# A Helical Minibinder Against a MerR-Type Domain

The surface we are looking at is rich in positive charge. It runs from a helix across short strands and the loop between them, with lysines and arginines surrounding a glycine and a tyrosine. It belongs to an HTH merR-type domain-containing protein from the Parcubacteria group, and a 94-residue helical minibinder covers it.

Here is the target: MGNGYVTIKSAAEILNISSETLRNWDKSGKLKARRDKKGYRIYNISELELFATKNKMRRTKSKISLIKD

And here is the starting binder: SLMADLIDDFKDAKREFRRLARAGLRASKDDLEDLLDAVEVRIRYHKRILRELERRGRKSDRRDIRILRFMIRDFKIIRRDVKRMLREVKRANQ

Computed backbone of the complex, before any changes:
Amino acid sequence: MGNGYVTIKSAAEILNISSETLRNWDKSGKLKARRDKKGYRIYNISELELFATKNKMRRTKSKISLIKD
Amino acid sequence: SLMADLIDDFKDAKREFRRLARAGLRASKDDLEDLLDAVEVRIRYHKRILRELERRGRKSDRRDIRILRFMIRDFKIIRRDVKRMLREVKRANQ
């Protein structure tokens, strides 16, 4: 079962990187974003955590609102 | 319906564009980047639907085809204007 999704801003905060980095990673394929119905980038929290672990990233845990489906 | 959803999403994009346009040089760079990327996705999606309706060639789809062409035209204008606004905001922040 998939976890909730967050905006690019929230994903950037979770990974402690810029939104610009996430946009570039989506474009290059390093970390692909999914799109909401309006075309905005959204990120699965479980996929962010897996990516951070595989890439040995220091993470910032924050209280970020989940995107409802 | 699909068309109703597409029209609602189009109206939402226009609302966000108007908000950012009103902010002028104070518009968030990230919000402009996000809108630009979203509009690019919407243009491709609306074009795909348009091409399918045009391929089918049904007279009952003529109104929907006109609406899709209108939305795509307006999205392209928004894309152009957002790109311009991004350049202005980036220059102002130097």
């Amino acid at each position: 079962m998939g976890n909730g999704y967050v905006t690019i801003k929230s994903a950037a905060e979770i990974l402690n990187i810029s939104s610009e980095t996430l946009r570039n990673w989506d474009k290059s394929g390093k970390l692909k974003a999914r799109r909401d119905k309006k075309g905005y980038r959204i990120y699965n929290i479980s996929e962010l955590e897996l990516f951070a672990t595989k890439n040995k990233m220091r993470r910032t845990k924050s209280k970020i609102s989940l995107i409802k489906d | 319906s699909l068309m109703a959803d597409l029209i609602d999403d189009f109206k939402d994009a226009k609302r966000e564009f108007r908000r950012l346009a009103r902010a002028g040089l104070r518009a968030s760079k990230d919000d402009l980047e996000d809108l630009l990327d979203a509009v690019e996705v919407r243009i491709r999606y609306h074009k795909r639907i348009l091409r399918e309706l045009e391929r089918r060639g049904r007279k009952s789809d003529r109104r929907d085809i006109r609406i899709l062409r209108f939305m795509i035209r307006d999205f392209k204008i928004i894309r152009r204007d957002v790109k311009r606004m991004l350049r202005e905001v980036k220059r102002a922040n130097q």

Every structure here is a model, and every verdict on binding is computed from the modeled interface rather than measured.

At the start, binder helix 1 meets the target's loop at K38, while helix 2 reaches from the target's R23 across R35, G39, Y40 and R41. We compare each candidate with the reference, meaning the best design so far, and carry its changes forward only if it comes out ahead.

## The helices beside the target's loop

We begin with K14L, on binder helix 1, where the lysine has no lasting contact with the target. The change is predicted to weaken binding, and the model cannot place the binder reliably. The contacts offer no explanation, and we keep the lysine.

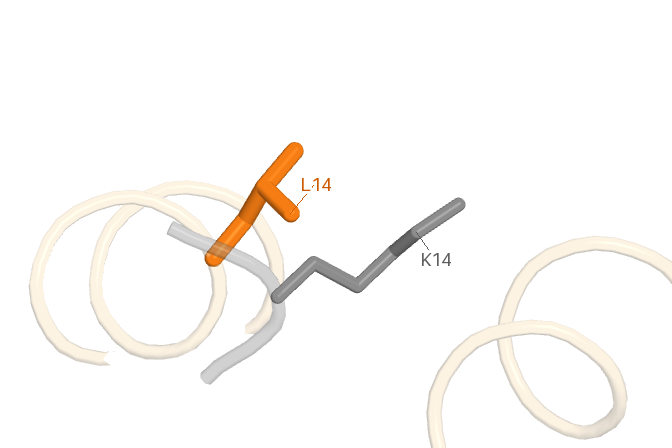
K14L has no target residue near enough to draw; in these close-ups the old side chain is gray, the new one orange and target residues blue. Each close-up shows one of several predicted models, with close polar atoms joined by dashes; the description keeps to bonds found in a majority of the models.

On the same helix, binder D12 lies against the target's K38 and forms a salt bridge with it. We try D12Y. This is predicted to improve binding, and it becomes the reference. The tyrosine gives up the salt bridge but packs against both K38 and the target's Y40. A broad ring covering the lysine's hydrocarbon stem and a neighboring aromatic is probably worth more than an exposed charge pair.

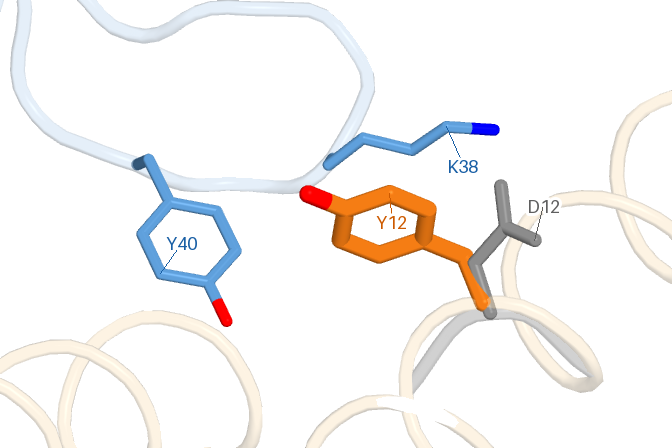
D12Y with target K38 and Y40.

Over on helix 2, V41A trims a valine that rests on the target's R35 and G39. The result is a predicted loss, with no dependable binding arrangement. Losing the valine's methyl groups may cost useful packing in this particular design. Valine stays.

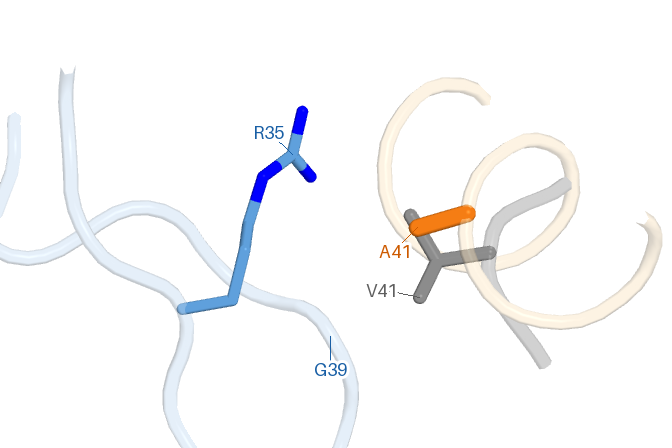
V41A with target R35 and G39.

E16I replaces a helix 1 glutamate that only grazes the target's Y40. This candidate is predicted to bind more weakly, and its position on the target is uncertain. So faint a contact explains little, though the glutamate's charge may suit this basic surface. We set the change aside.

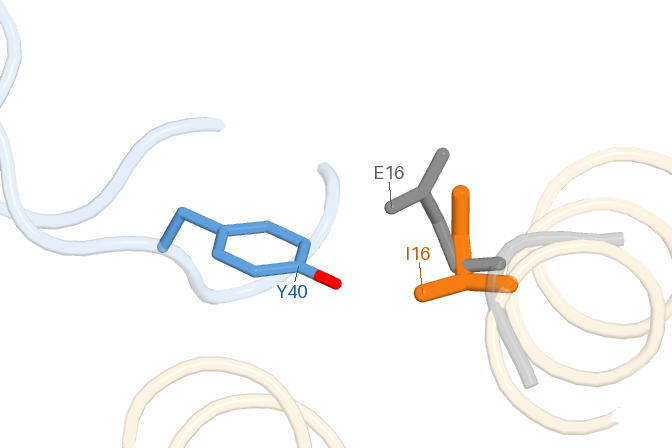
E16I with target Y40.

## The acidic residues facing the target

Now take D9E+D30R+D37H. In the reference, these binder aspartates form salt bridges with the target's K38, R23 and R41, respectively. The combination is predicted to impair binding severely, and no credible complex emerges. Putting arginine opposite R23 and removing the acid opposite R41 plausibly spoils the charge match, but we cannot apportion the blame.

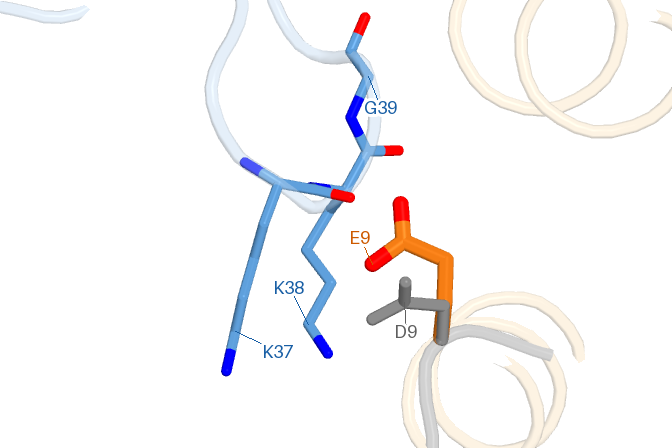
D9E, overlaid on the earlier design's pose, with target K37, K38 and G39.

In Y12F+D30Q+L35A, we alter the tyrosine lying on target K38 and Y40, the aspartate paired with R23, and a helix 2 leucine that brushes Y40. We get a large predicted loss and an unresolved placement. The candidate sheds a hydroxyl, a negative charge and some hydrophobic bulk together, and any of them could matter. The reference stands.

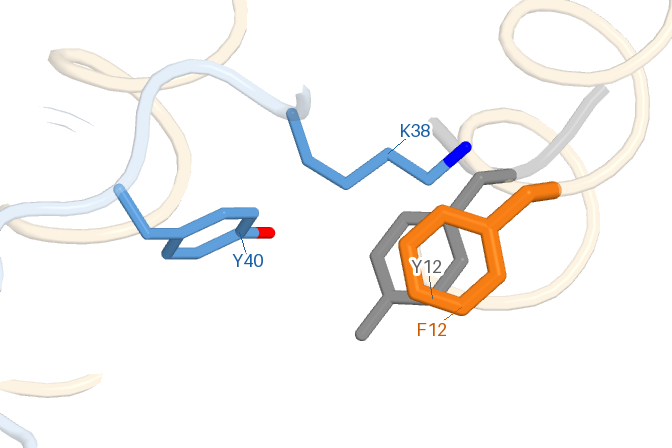
Y12F, overlaid on the earlier design's pose, with target K38 and Y40.

D30E, by itself, lengthens that same partner of the target's R23 while keeping its charge. It is predicted to weaken binding, and the model does not settle on a pose. Charge alone is evidently not enough; the shorter aspartate may hold its carboxylate at a better distance. We keep D30.

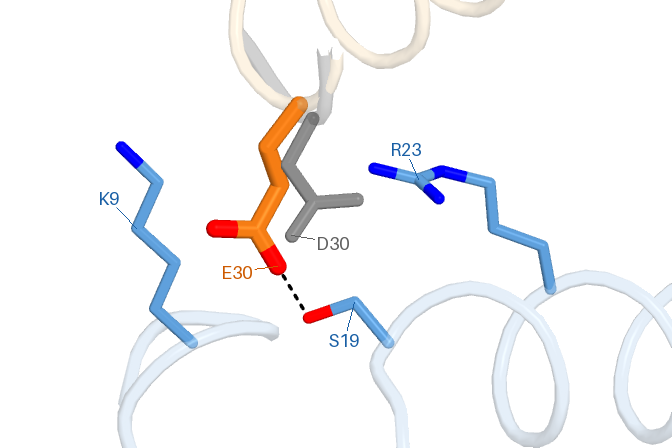
D30E with target K9, S19 and R23.

## The turn from K37 to Y40

D9A+R42L involves both helices. Binder D9 has its salt bridge with target K38, while binder R42 packs on K38 and hydrogen-bonds to the backbone of K37. The pair is predicted to strengthen binding, so both changes enter the reference.

L42 now lies against K38 and G39, and A9 only skims K37 and K38. Elsewhere, binder D5 gains packing and a salt bridge with K37, and binder V41 loses touch with G39. Leucine may fit the turn without bringing positive charge up to its lysines, but neither change is tested alone, so the credit is shared.

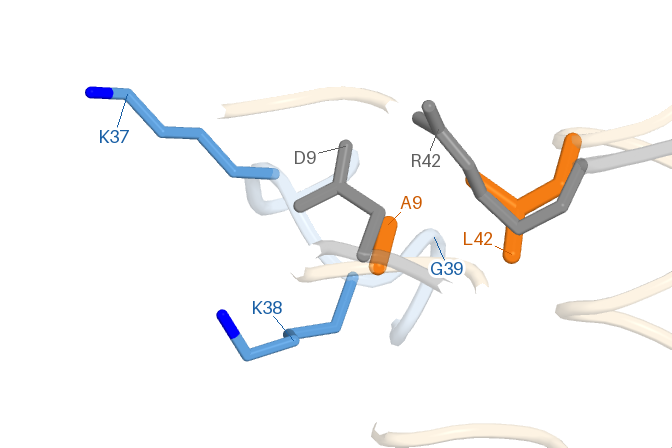
R42L and D9A with target K37, K38 and G39.

Binder A38, on helix 2, sits against the target's G39 and Y40. What happens with A38W? Binding is predicted to weaken sharply, and the binder has no clear resting place. Glycine lets a helix come right up to the target's backbone, which probably leaves no room for tryptophan.

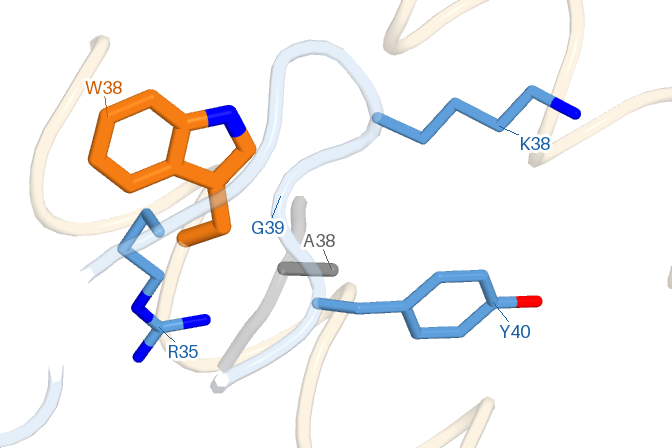
A38W with target R35, K38, G39 and Y40.

A38D gives that alanine's place against G39 and Y40 to a short acid. This too is a large predicted loss, without a trustworthy pose. Although the surrounding surface is positive, this spot seems too tight for a carboxylate, which would also be costly to shield from water.

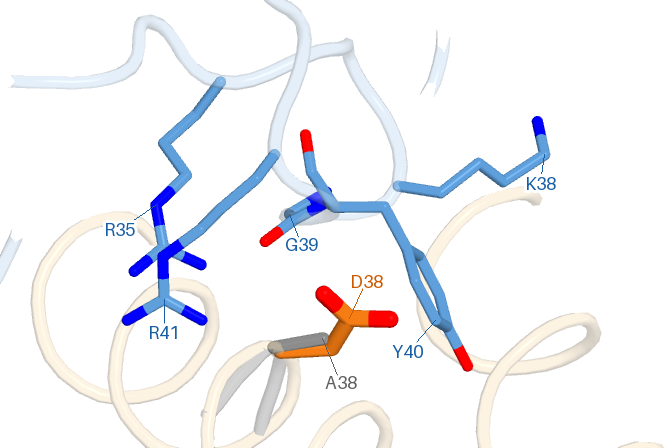
A38D, overlaid on the earlier design's pose, with target R35, K38, G39, Y40 and R41.

L35F+A38D+D74E combines that aspartate with changes to L35, at the fringe of target Y40, and D74, on helix 3 with no persistent target contact. The candidate is predicted to bind much more weakly, and its docking is uncertain. A38D alone does comparable damage, so we learn little about its companions.

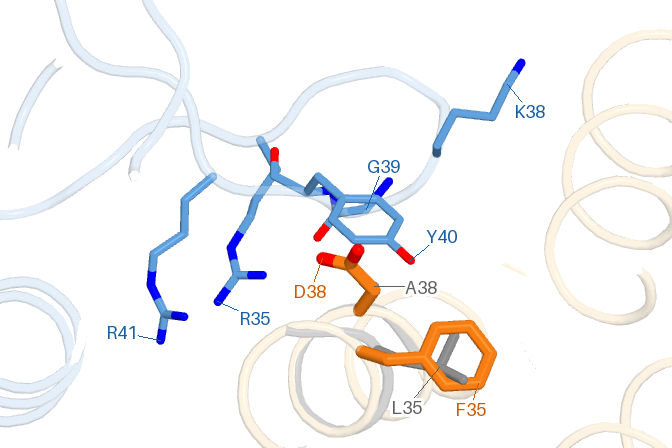
A38D and L35F, overlaid on the earlier design's pose, with target R35, K38, G39, Y40 and R41.

A38V offers G39 and Y40 a modestly larger, still nonpolar side chain in place of alanine. It is predicted to impair binding heavily, again with no well-defined complex. Even a small branch appears to be too much, and valine is also less comfortable in a helix. Alanine remains in the reference.

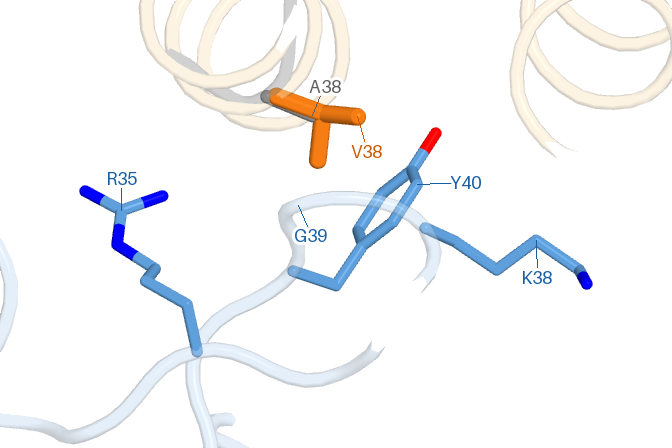
A38V with target R35, K38, G39 and Y40.

## The R35 edge and the flanks of Y40

Binder V41 now rests only on the target's R35, and we try V41R. The predicted loss is large, and the model finds no convincing placement. A long, positive side chain beside the target's arginine probably brings both crowding and repulsion. We drop it.

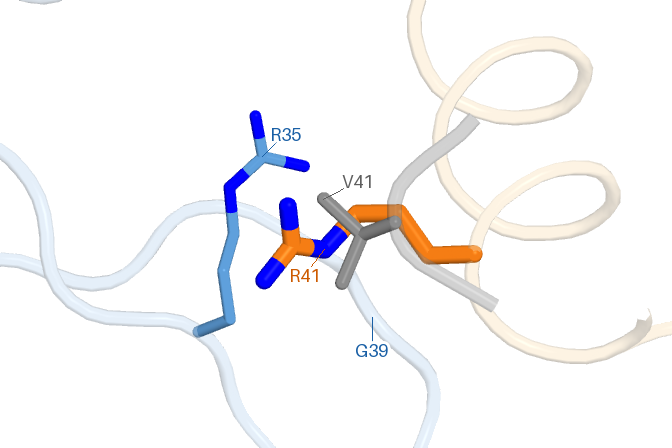
V41R with target R35 and G39.

Y12T+D34S shrinks the binder's ring on target K38 and Y40, along with an aspartate that pairs with R23 and lies against Y40. Together they are predicted to weaken binding greatly, leaving the arrangement in doubt. Reduced packing on Y40 and a missing charge are both plausible causes, and this candidate cannot separate them.

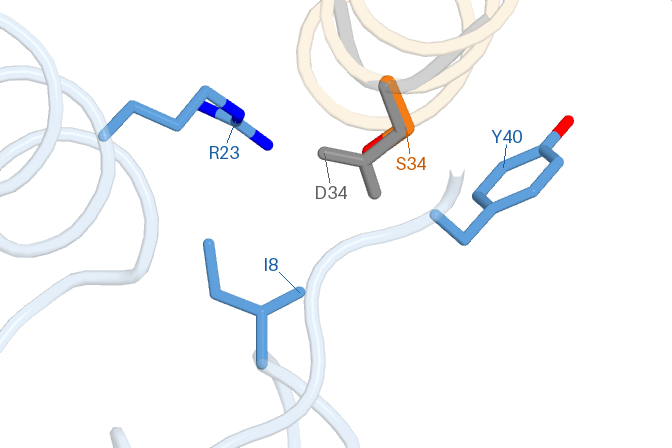
D34S, overlaid on the earlier design's pose, with target I8, R23 and Y40.

We return to V41A, this time with A9 and L42 in place and the valine touching only R35. Here it is predicted to improve binding, and it becomes the reference.

The alanine still packs on R35. Binder D37 gains a backbone hydrogen bond with R35, while binder R44 comes near that like charge. Why the reversal? Perhaps, with L42 covering G39, valine's bulk is dispensable and the helix can settle differently. The same change can go either way depending on its neighbors.

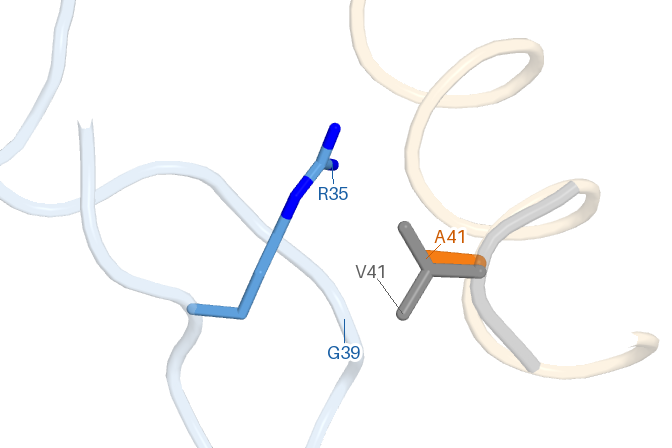
V41A with target R35 and G39.

Y12E+A38F takes the ring away from target K38 and Y40 and puts one where alanine meets G39 and Y40. A large predicted loss follows, with no reliable pose. Phenylalanine fits the pattern of crowding at binder position 38, though losing the tyrosine may contribute too. Neither change is kept.

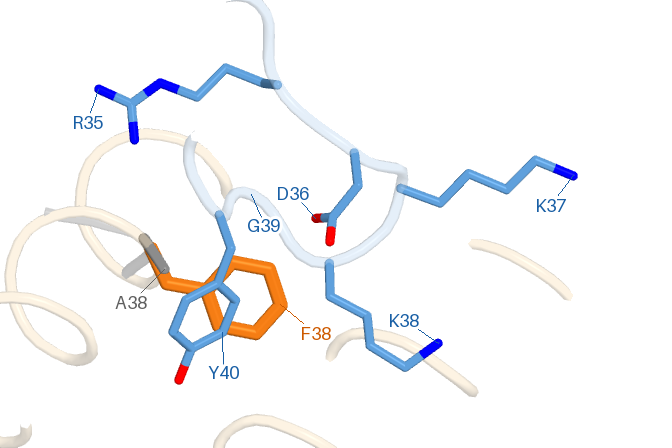
A38F, overlaid on the earlier design's pose, with target R35, D36, K37, K38, G39 and Y40.

## The periphery and the body of helix 2

K14V revisits the helix 1 lysine that makes no regular contact with the target. It is predicted to impair binding. The valine stays clear of the target as well, and binder K29 picks up a salt bridge with target E20, which does not explain a loss. Since leucine also fares worse here, lysine may serve the binder's own structure. It stays.

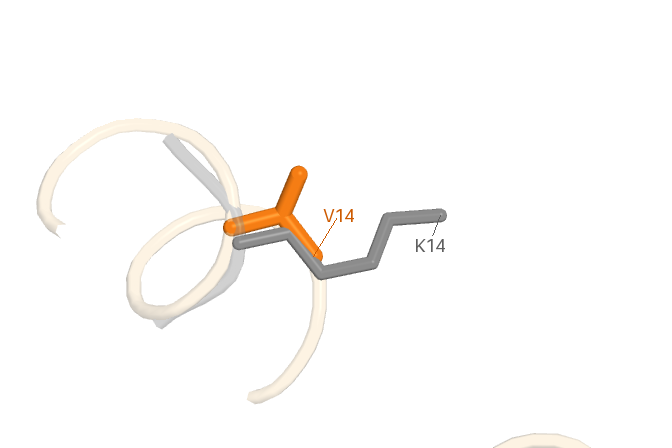
K14V, with no target residue near enough to draw.

Next comes E16K+D30F+D34E. Binder E16 lightly touches Y40, D30 holds R23 through a salt bridge and a backbone hydrogen bond, and D34 pairs with R23 while resting on Y40. This candidate is predicted to bind far more weakly and cannot be positioned with confidence. It disturbs both partners of R23 and makes the binder more positive, a likely mismatch, though no single change can be blamed.

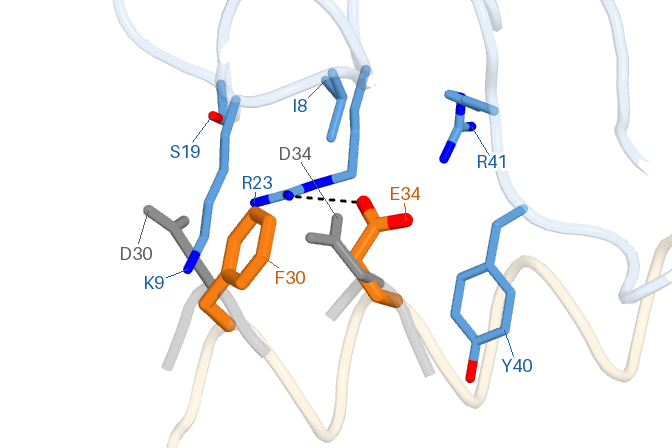
D30F and D34E with target I8, K9, S19, R23, Y40 and R41.

A41V+L53A+D74E restores valine where alanine touches the target's R35, and alters L53 on helix 2 and D74 on helix 3, neither in sustained contact with the target. The outcome is a predicted gain, and we adopt all three changes.

V41 packs on R35, while A53 and E74 remain off the interface. The backbone hydrogen bond between binder D37 and R35 disappears, as does the close approach of binder R44 to R35. Relief of that repulsion may help, but valine without the other two changes trails alanine in this setting. The distant changes therefore seem to matter, in a way the contacts do not reveal.

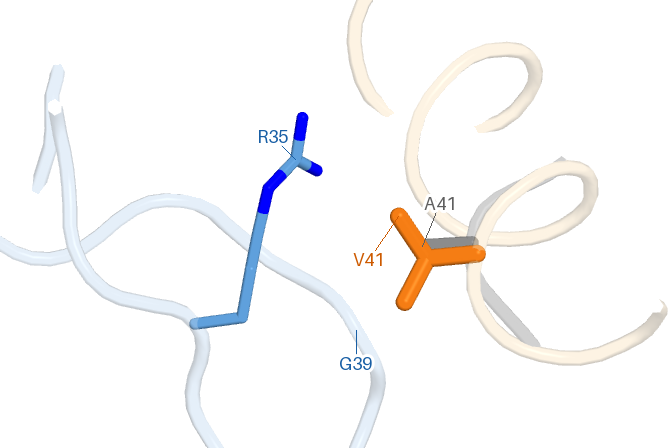
A41V with target R35 and G39.

## The interface as a whole

That candidate is the best overall. It carries D9A+D12Y+R42L+L53A+D74E relative to the start, and it is predicted to bind far more tightly, with a confidently modeled interface.

Its sequence is: SLMADLIDAFKYAKREFRRLARAGLRASKDDLEDLLDAVEVLIRYHKRILREAERRGRKSDRRDIRILRFMIREFKIIRRDVKRMLREVKRANQ

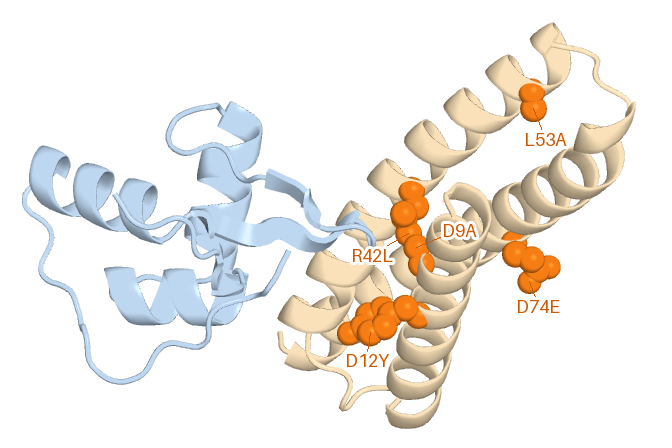
The whole final complex, with the target pale blue, the binder pale orange and side chains that differ from the start as orange spheres.

So what does this target want? The predictions favor acidic side chains facing its positive residues. Binder D30 and D34 pair with target R23, D37 with K27 and R41, D31 with K9, and D5 with K37. Length seems to count as well as charge, since aspartate is preferred over glutamate at position 30.

At the target's turn, the predictions favor close packing: tyrosine at binder position 12 against K38 and Y40, alanine at 38 against G39 and Y40, and leucine at 42, supported only together with alanine at 9, against K38 and G39. Position 41 suits a small nonpolar residue beside target R35, with the choice of alanine or valine depending on the rest of the binder.

They disfavor larger or charged side chains at binder position 38, arginine at 41, hydrophobic replacements for K14 or E16, and combinations that strip away the acids facing the target's R23.